Substitution series in an antibody Fv against a bacterial YARHG domain-containing protein

Target sequence: MKKAAIAALLFLAGATPGLAQSCDEFWYQRNMIYKEAGYCFKTANAIRNFGNAGCKYDDQADVPLSARLRAEIAEIKSLERAMKCAP

Starting Fv, numbered sequentially along each chain: VH: QVQLVQSGAEVKKPGSSVKVSCKASGGSINYYGVSWVRQAPGQGLEYLGWIAPYNDTAKYNEKFKGRVTITADKSTSTAYMELSSLRSEDTAVYYCARGMILVFFGLISIEYWGQGTMVTVSS VL: DVVMTQSPLSLPVTLGQPASISCRSSQSLVFLLGMILLYWFQQRPGQSPRRLIYKASNLDSGVPDRFSGSGSGTDFTLKISRVEAEDVGVYYCMQGLHGPVTFGQGTKLEIK

All structures were computer-generated models, and effects on binding were predicted from them rather than measured.

Step 1. The predicted binding verdict for heavy-chain G106E was no change. Glycine and glutamate at this CDR-H3 position both only grazed target K3. Nearby contacts shifted with no net benefit: heavy-chain F104 gained target Q21, heavy-chain F105 traded target I6 for A7, and light-chain F31 replaced light-chain L97 against target K3. The starting design remained the reference, the best design so far.

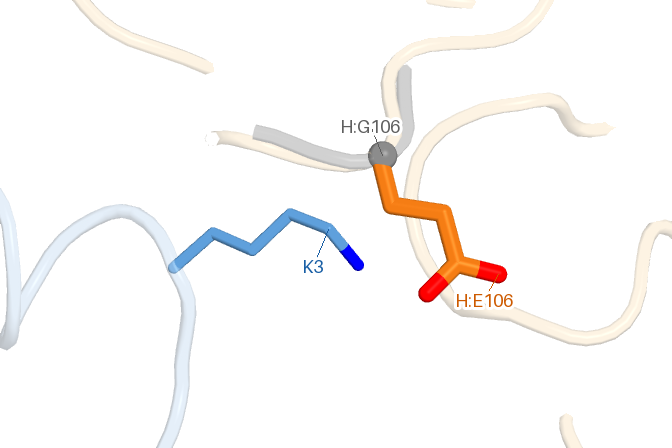
Heavy-chain G106E beside target K3, with the old side chain in gray, the new one in orange and target residues in blue. Dashes in these pictures mark polar contacts in a single prediction; the description keeps to bonds found in a majority of the models.

Step 2. In short, heavy-chain Y54A was predicted to worsen binding. The CDR-H2 tyrosine had hydrogen-bonded to target E25 and Q29 and rested against Y28, whereas the alanine variant could not be placed reliably. A methyl group was probably too small to stand in for the ring.

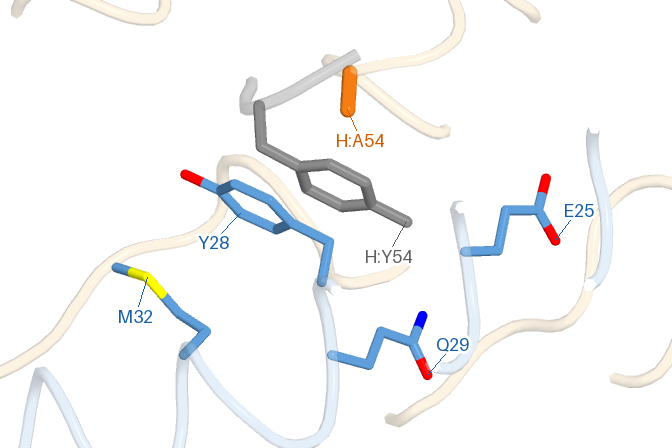
Heavy-chain Y54A with target E25, Y28, Q29 and M32.

Step 3. The variant with heavy-chain S28T + heavy-chain N55F + light-chain M35I was predicted to bind more strongly and became the reference. In CDR-H2, F55 lay against target E25, where asparagine had made no lasting contact. In CDR-H1, T28 gave up a backbone hydrogen bond to target E36, while I35 in CDR-L1 kept the contacts with target E75 and L79. Losses elsewhere included the salt bridge from heavy-chain R98 to target E36. The new packing may have helped, but no single substitution could be credited.

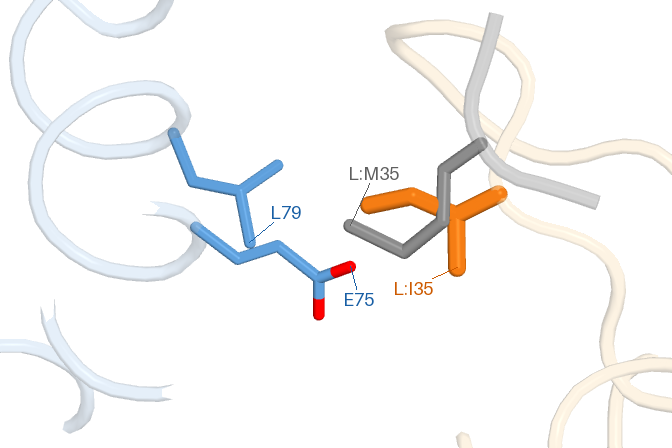
Light-chain M35I with target E75 and L79.

Step 4. For heavy-chain Y32D, the computed verdict was weaker binding. The CDR-H1 tyrosine had contacted target M32 and E36 and hydrogen-bonded to the latter; aspartate scarcely reached M32. Lost packing and a negative charge near E36 probably outweighed the gains elsewhere, including the restored heavy-chain R98 salt bridge.

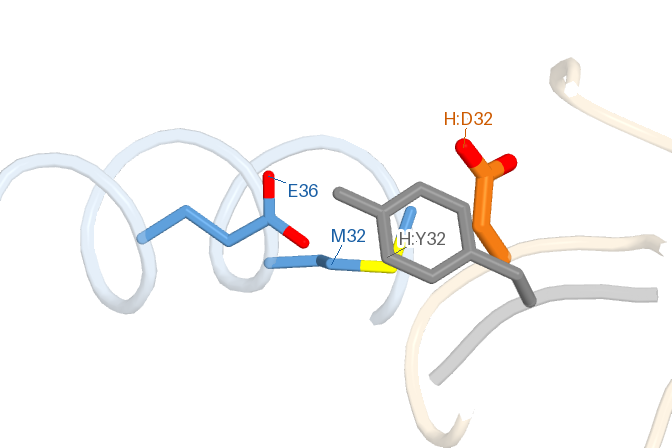
Heavy-chain Y32D with target M32 and E36.

Step 5. Put briefly, heavy-chain G106E + light-chain F31L + light-chain L33I was expected to make binding far worse. In the reference CDR-L1, L33 had sat against target S78 and L79, and F31 had brushed L79. The variant had no dependable binding orientation. Disturbed hydrophobic packing was a plausible cause, although this step did not separate the three substitutions.

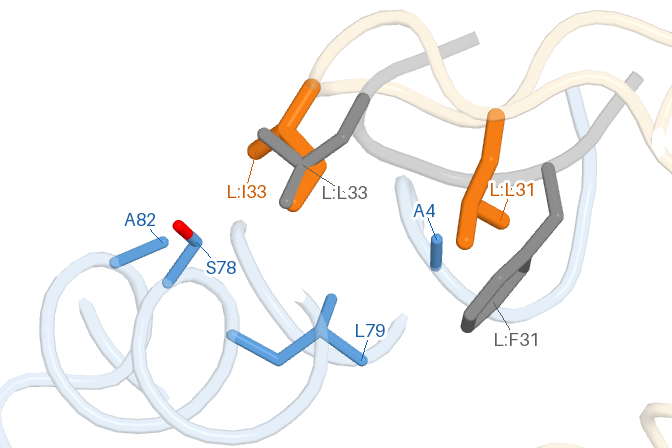
Light-chain L33I and F31L with target A4, S78, L79 and A82.

Step 6. The heavy-chain Y54F variant was predicted to bind about as strongly as the reference and was not kept. In this reference, the tyrosine contacted target Y28 and N49 and hydrogen-bonded to N49. Phenylalanine retained both contacts without the bond, suggesting that the ring mattered more than its hydroxyl.

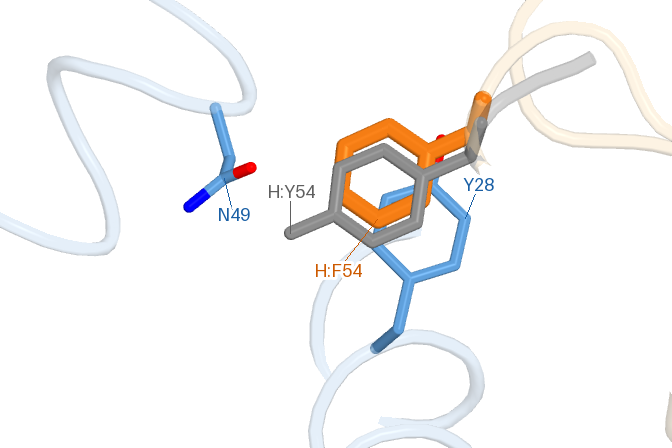
Heavy-chain Y54F with target Y28 and N49.

Step 7. The verdict on heavy-chain Y31N was a decline in predicted binding. This CDR-H1 tyrosine had spanned target Y28, M32, K35 and F50. Asparagine kept the first two and added a hydrogen bond to Y28, which apparently did not repay the loss of a broad aromatic surface.

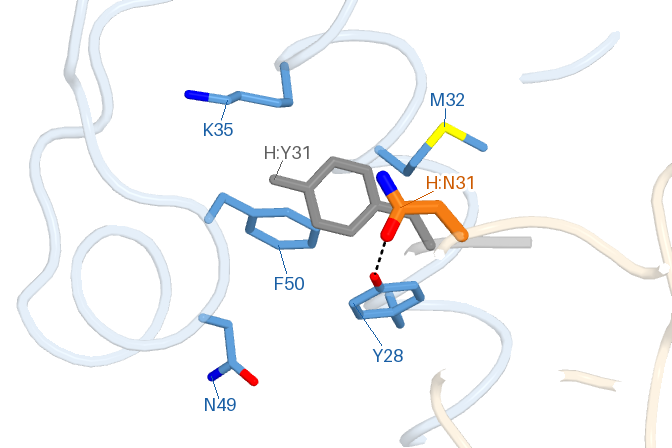
Heavy-chain Y31N with target Y28, M32, K35, N49 and F50.

Step 8. In brief, light-chain K55E gave far worse predicted binding. The CDR-L2 lysine had formed a salt bridge with target E75, and the variant could not be confidently positioned. Reversing the charge presumably turned an attraction into repulsion between two carboxylates.

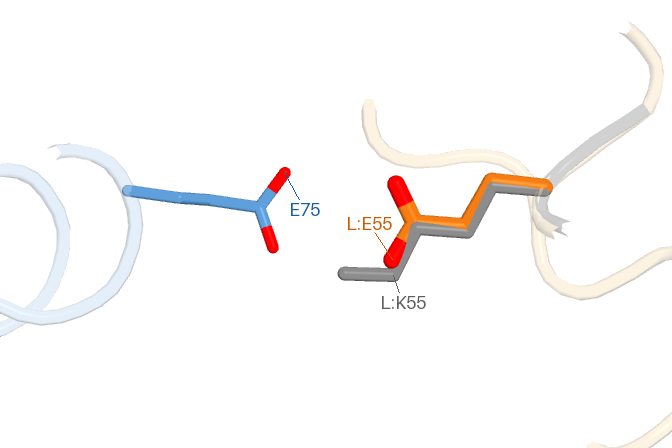
Light-chain K55E, overlaid on the reference pose, with target E75.

Step 9. The light-chain L33V variant was modelled as binding far less strongly than the reference. Leucine had lain against target helix residues S78 and L79; with valine, no reliable complex emerged. The shorter, beta-branched side chain probably fitted this surface poorly. Isoleucine, present in step 5, shares that branching.

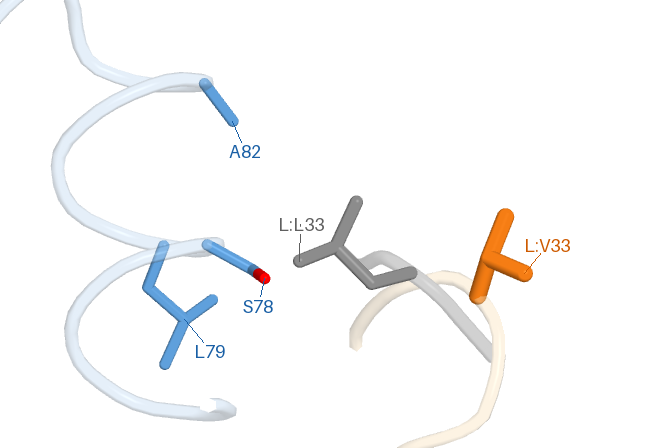
Light-chain L33V, overlaid on the reference pose, with target S78, L79 and A82.

Step 10. For heavy-chain Y31F, the predicted verdict was steady binding, and tyrosine was retained. Phenylalanine still covered target Y28, M32 and F50, losing only K35. Set beside the asparagine result, this pointed to the aromatic ring as the useful feature.

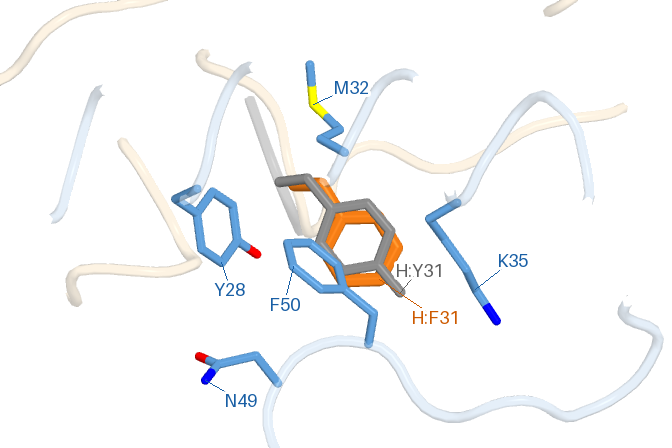
Heavy-chain Y31F with target Y28, M32, K35, N49 and F50.

Step 11. The short prediction for light-chain I35L was worse binding. Both isomers contacted target E75 and L79, and light-chain L33 even gained target A82. The contacts therefore did not explain the decline.

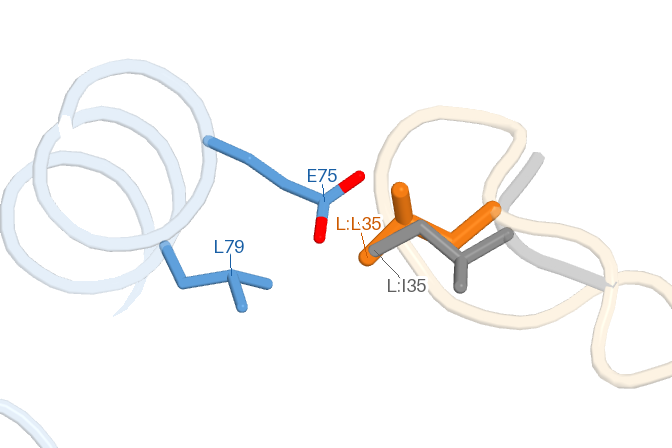
Light-chain I35L with target E75 and L79.

Step 12. The light-chain S61D variant was computed to bind about as well as the reference and was not carried forward. The CDR-L2 serine had only skimmed target R68, whereas aspartate lay against it and formed a salt bridge. Heavy-chain R98 also regained its bridge to target E36. The cost of stripping water from these charges may have offset their attraction.

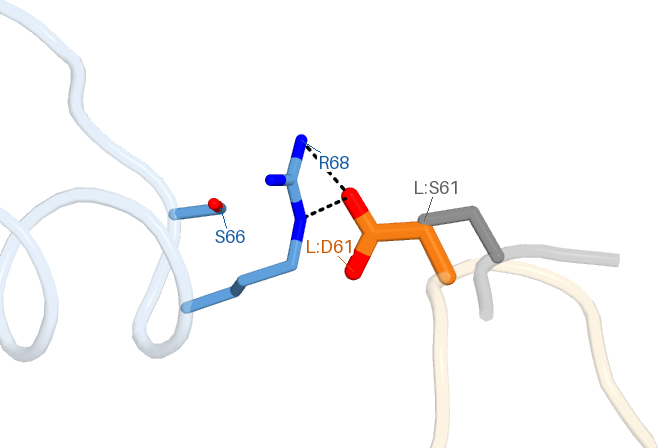
Light-chain S61D with target S66 and R68.

Step 13. In short, heavy-chain L102I was expected to leave binding unchanged, and leucine stayed. At this CDR-H3 position, isoleucine preserved the contact with target F26 and added Q29. Neither this nor extra packing elsewhere brought an advantage, suggesting that either aliphatic shape was adequate.

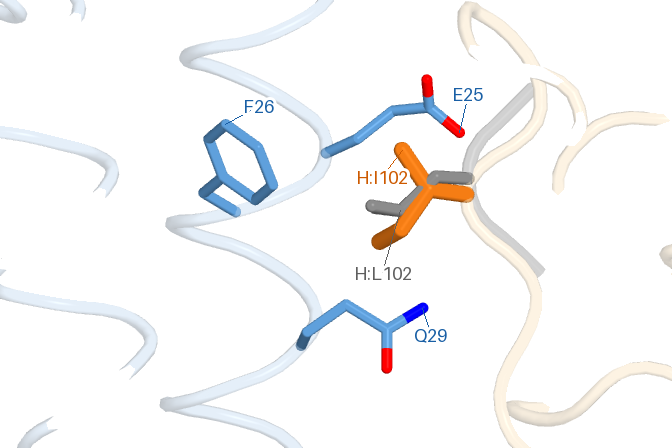
Heavy-chain L102I with target E25, F26 and Q29.

Step 14. The heavy-chain G106E variant, now built on the step 3 design, was predicted to bind more strongly and became the reference. A marginal contact with target K3 gave way to a backbone hydrogen bond. An acidic residue may suit the neighborhood of a lysine, although no salt bridge appeared. Since the same substitution had been neutral in step 1, its benefit seemed to depend on the surrounding sequence.

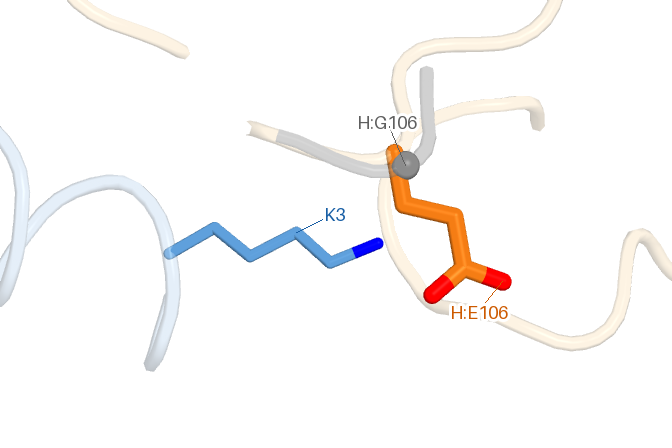
Heavy-chain G106E with target K3.

Step 15. The computed binding verdict for light-chain V30A was no change, and the reference stood. Neither residue at this CDR-L1 position engaged the target consistently. A new contact between heavy-chain F105 and target S22 made no evident difference.

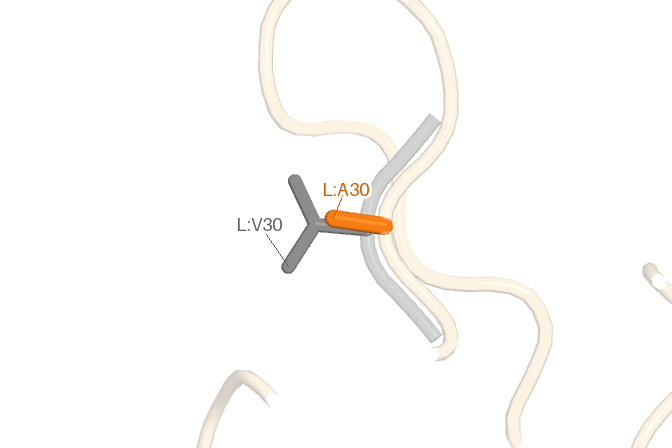
Light-chain V30A, with no target residue near enough to be drawn.

Step 16. Put briefly, heavy-chain Y31N in the updated reference was again predicted to worsen binding. Asparagine hydrogen-bonded to target Y28 and still touched M32 but lost F50, while heavy-chain M100 lost contact with target M32. The repeat supported the inference that this largely hydrophobic patch favored a ring.

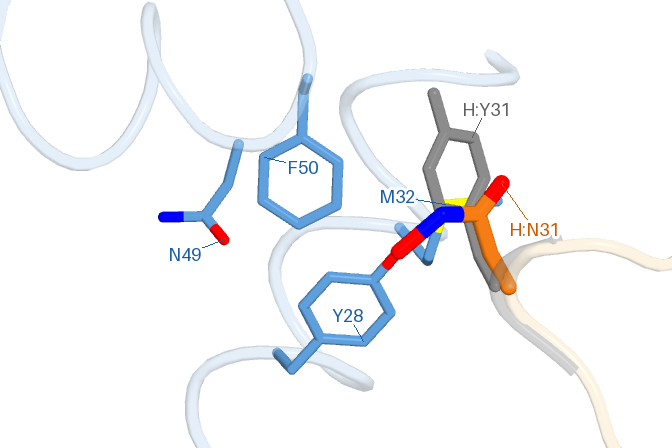
Heavy-chain Y31N with target Y28, M32, N49 and F50.

Step 17. The light-chain S28M variant was expected to bind about as strongly as the reference and was not adopted. Neither serine nor the longer methionine at this CDR-L1 position made a persistent target contact, so the added hydrophobic surface apparently went unused.

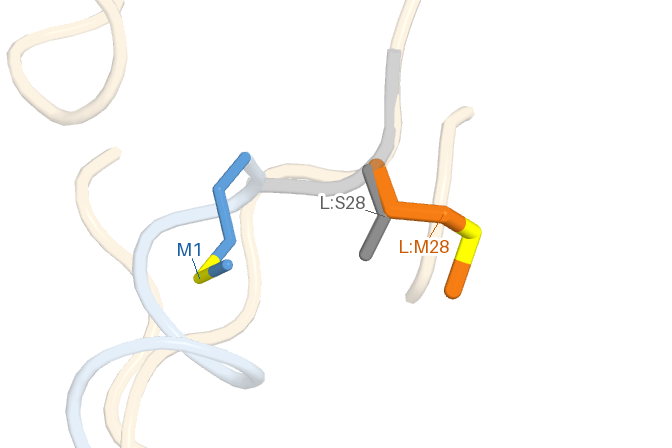
Light-chain S28M with target M1.

Step 18. For heavy-chain Y54H, the verdict was improved predicted binding, and the variant became the reference. Tyrosine had contacted target Y28 and N49 and hydrogen-bonded to N49. Histidine let go of N49, stayed against Y28 and hydrogen-bonded to it instead. With alanine worse and phenylalanine neutral, the position seemed to need a ring, and the smaller imidazole may have placed a polar atom more suitably.

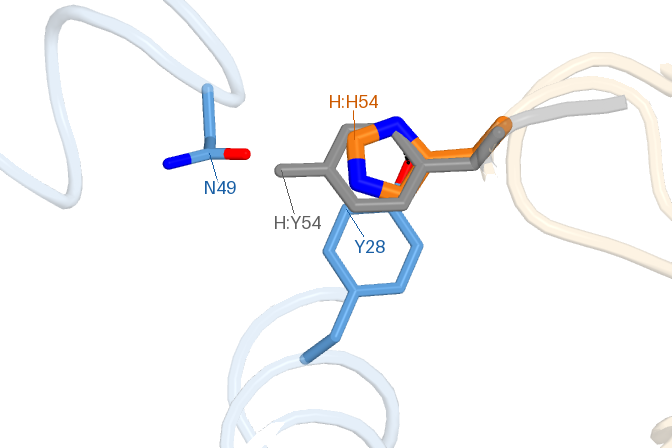
Heavy-chain Y54H with target Y28 and N49.

The best design overall carried heavy-chain S28T + Y54H + N55F + G106E and light-chain M35I. It was predicted to bind far better than the starting Fv, and its interface was modelled with confidence.

Final Fv: VH: QVQLVQSGAEVKKPGSSVKVSCKASGGTINYYGVSWVRQAPGQGLEYLGWIAPHFDTAKYNEKFKGRVTITADKSTSTAYMELSSLRSEDTAVYYCARGMILVFFELISIEYWGQGTMVTVSS VL: DVVMTQSPLSLPVTLGQPASISCRSSQSLVFLLGIILLYWFQQRPGQSPRRLIYKASNLDSGVPDRFSGSGSGTDFTLKISRVEAEDVGVYYCMQGLHGPVTFGQGTKLEIK

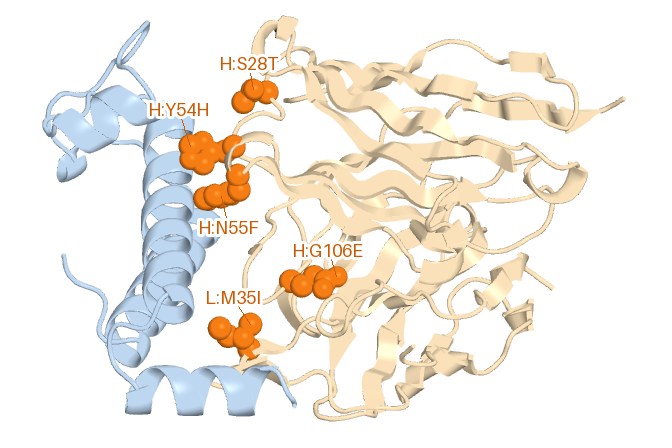
The final complex, with the target in pale blue, the binder in pale orange and side chains that differ from the start as orange spheres.

Against this target, the predictions favored rings at heavy-chain positions 31, 32 and 54, facing the helix that bears target Y28, M32 and E36. Tyrosine or phenylalanine served at 31, tyrosine at 32, and histidine did best at 54. Opposite target E75, S78 and L79, they favored light-chain leucine at 33, isoleucine over leucine at 35, and a positive lysine at 55. Heavy-chain 102 accepted leucine or isoleucine against target F26, and glutamate at heavy-chain 106 helped once the step 3 substitutions were present. Heavy-chain F55, M100, V103, F104 and F105 supplied further packing, and heavy-chain E111 paired with target R68, though none was tested alone. The predictions disfavored replacing the rings with small residues, shortening light-chain L33 and placing an acid opposite target E75. Nothing was gained from an extra salt bridge to target R68 or from changing residues that made no lasting contact.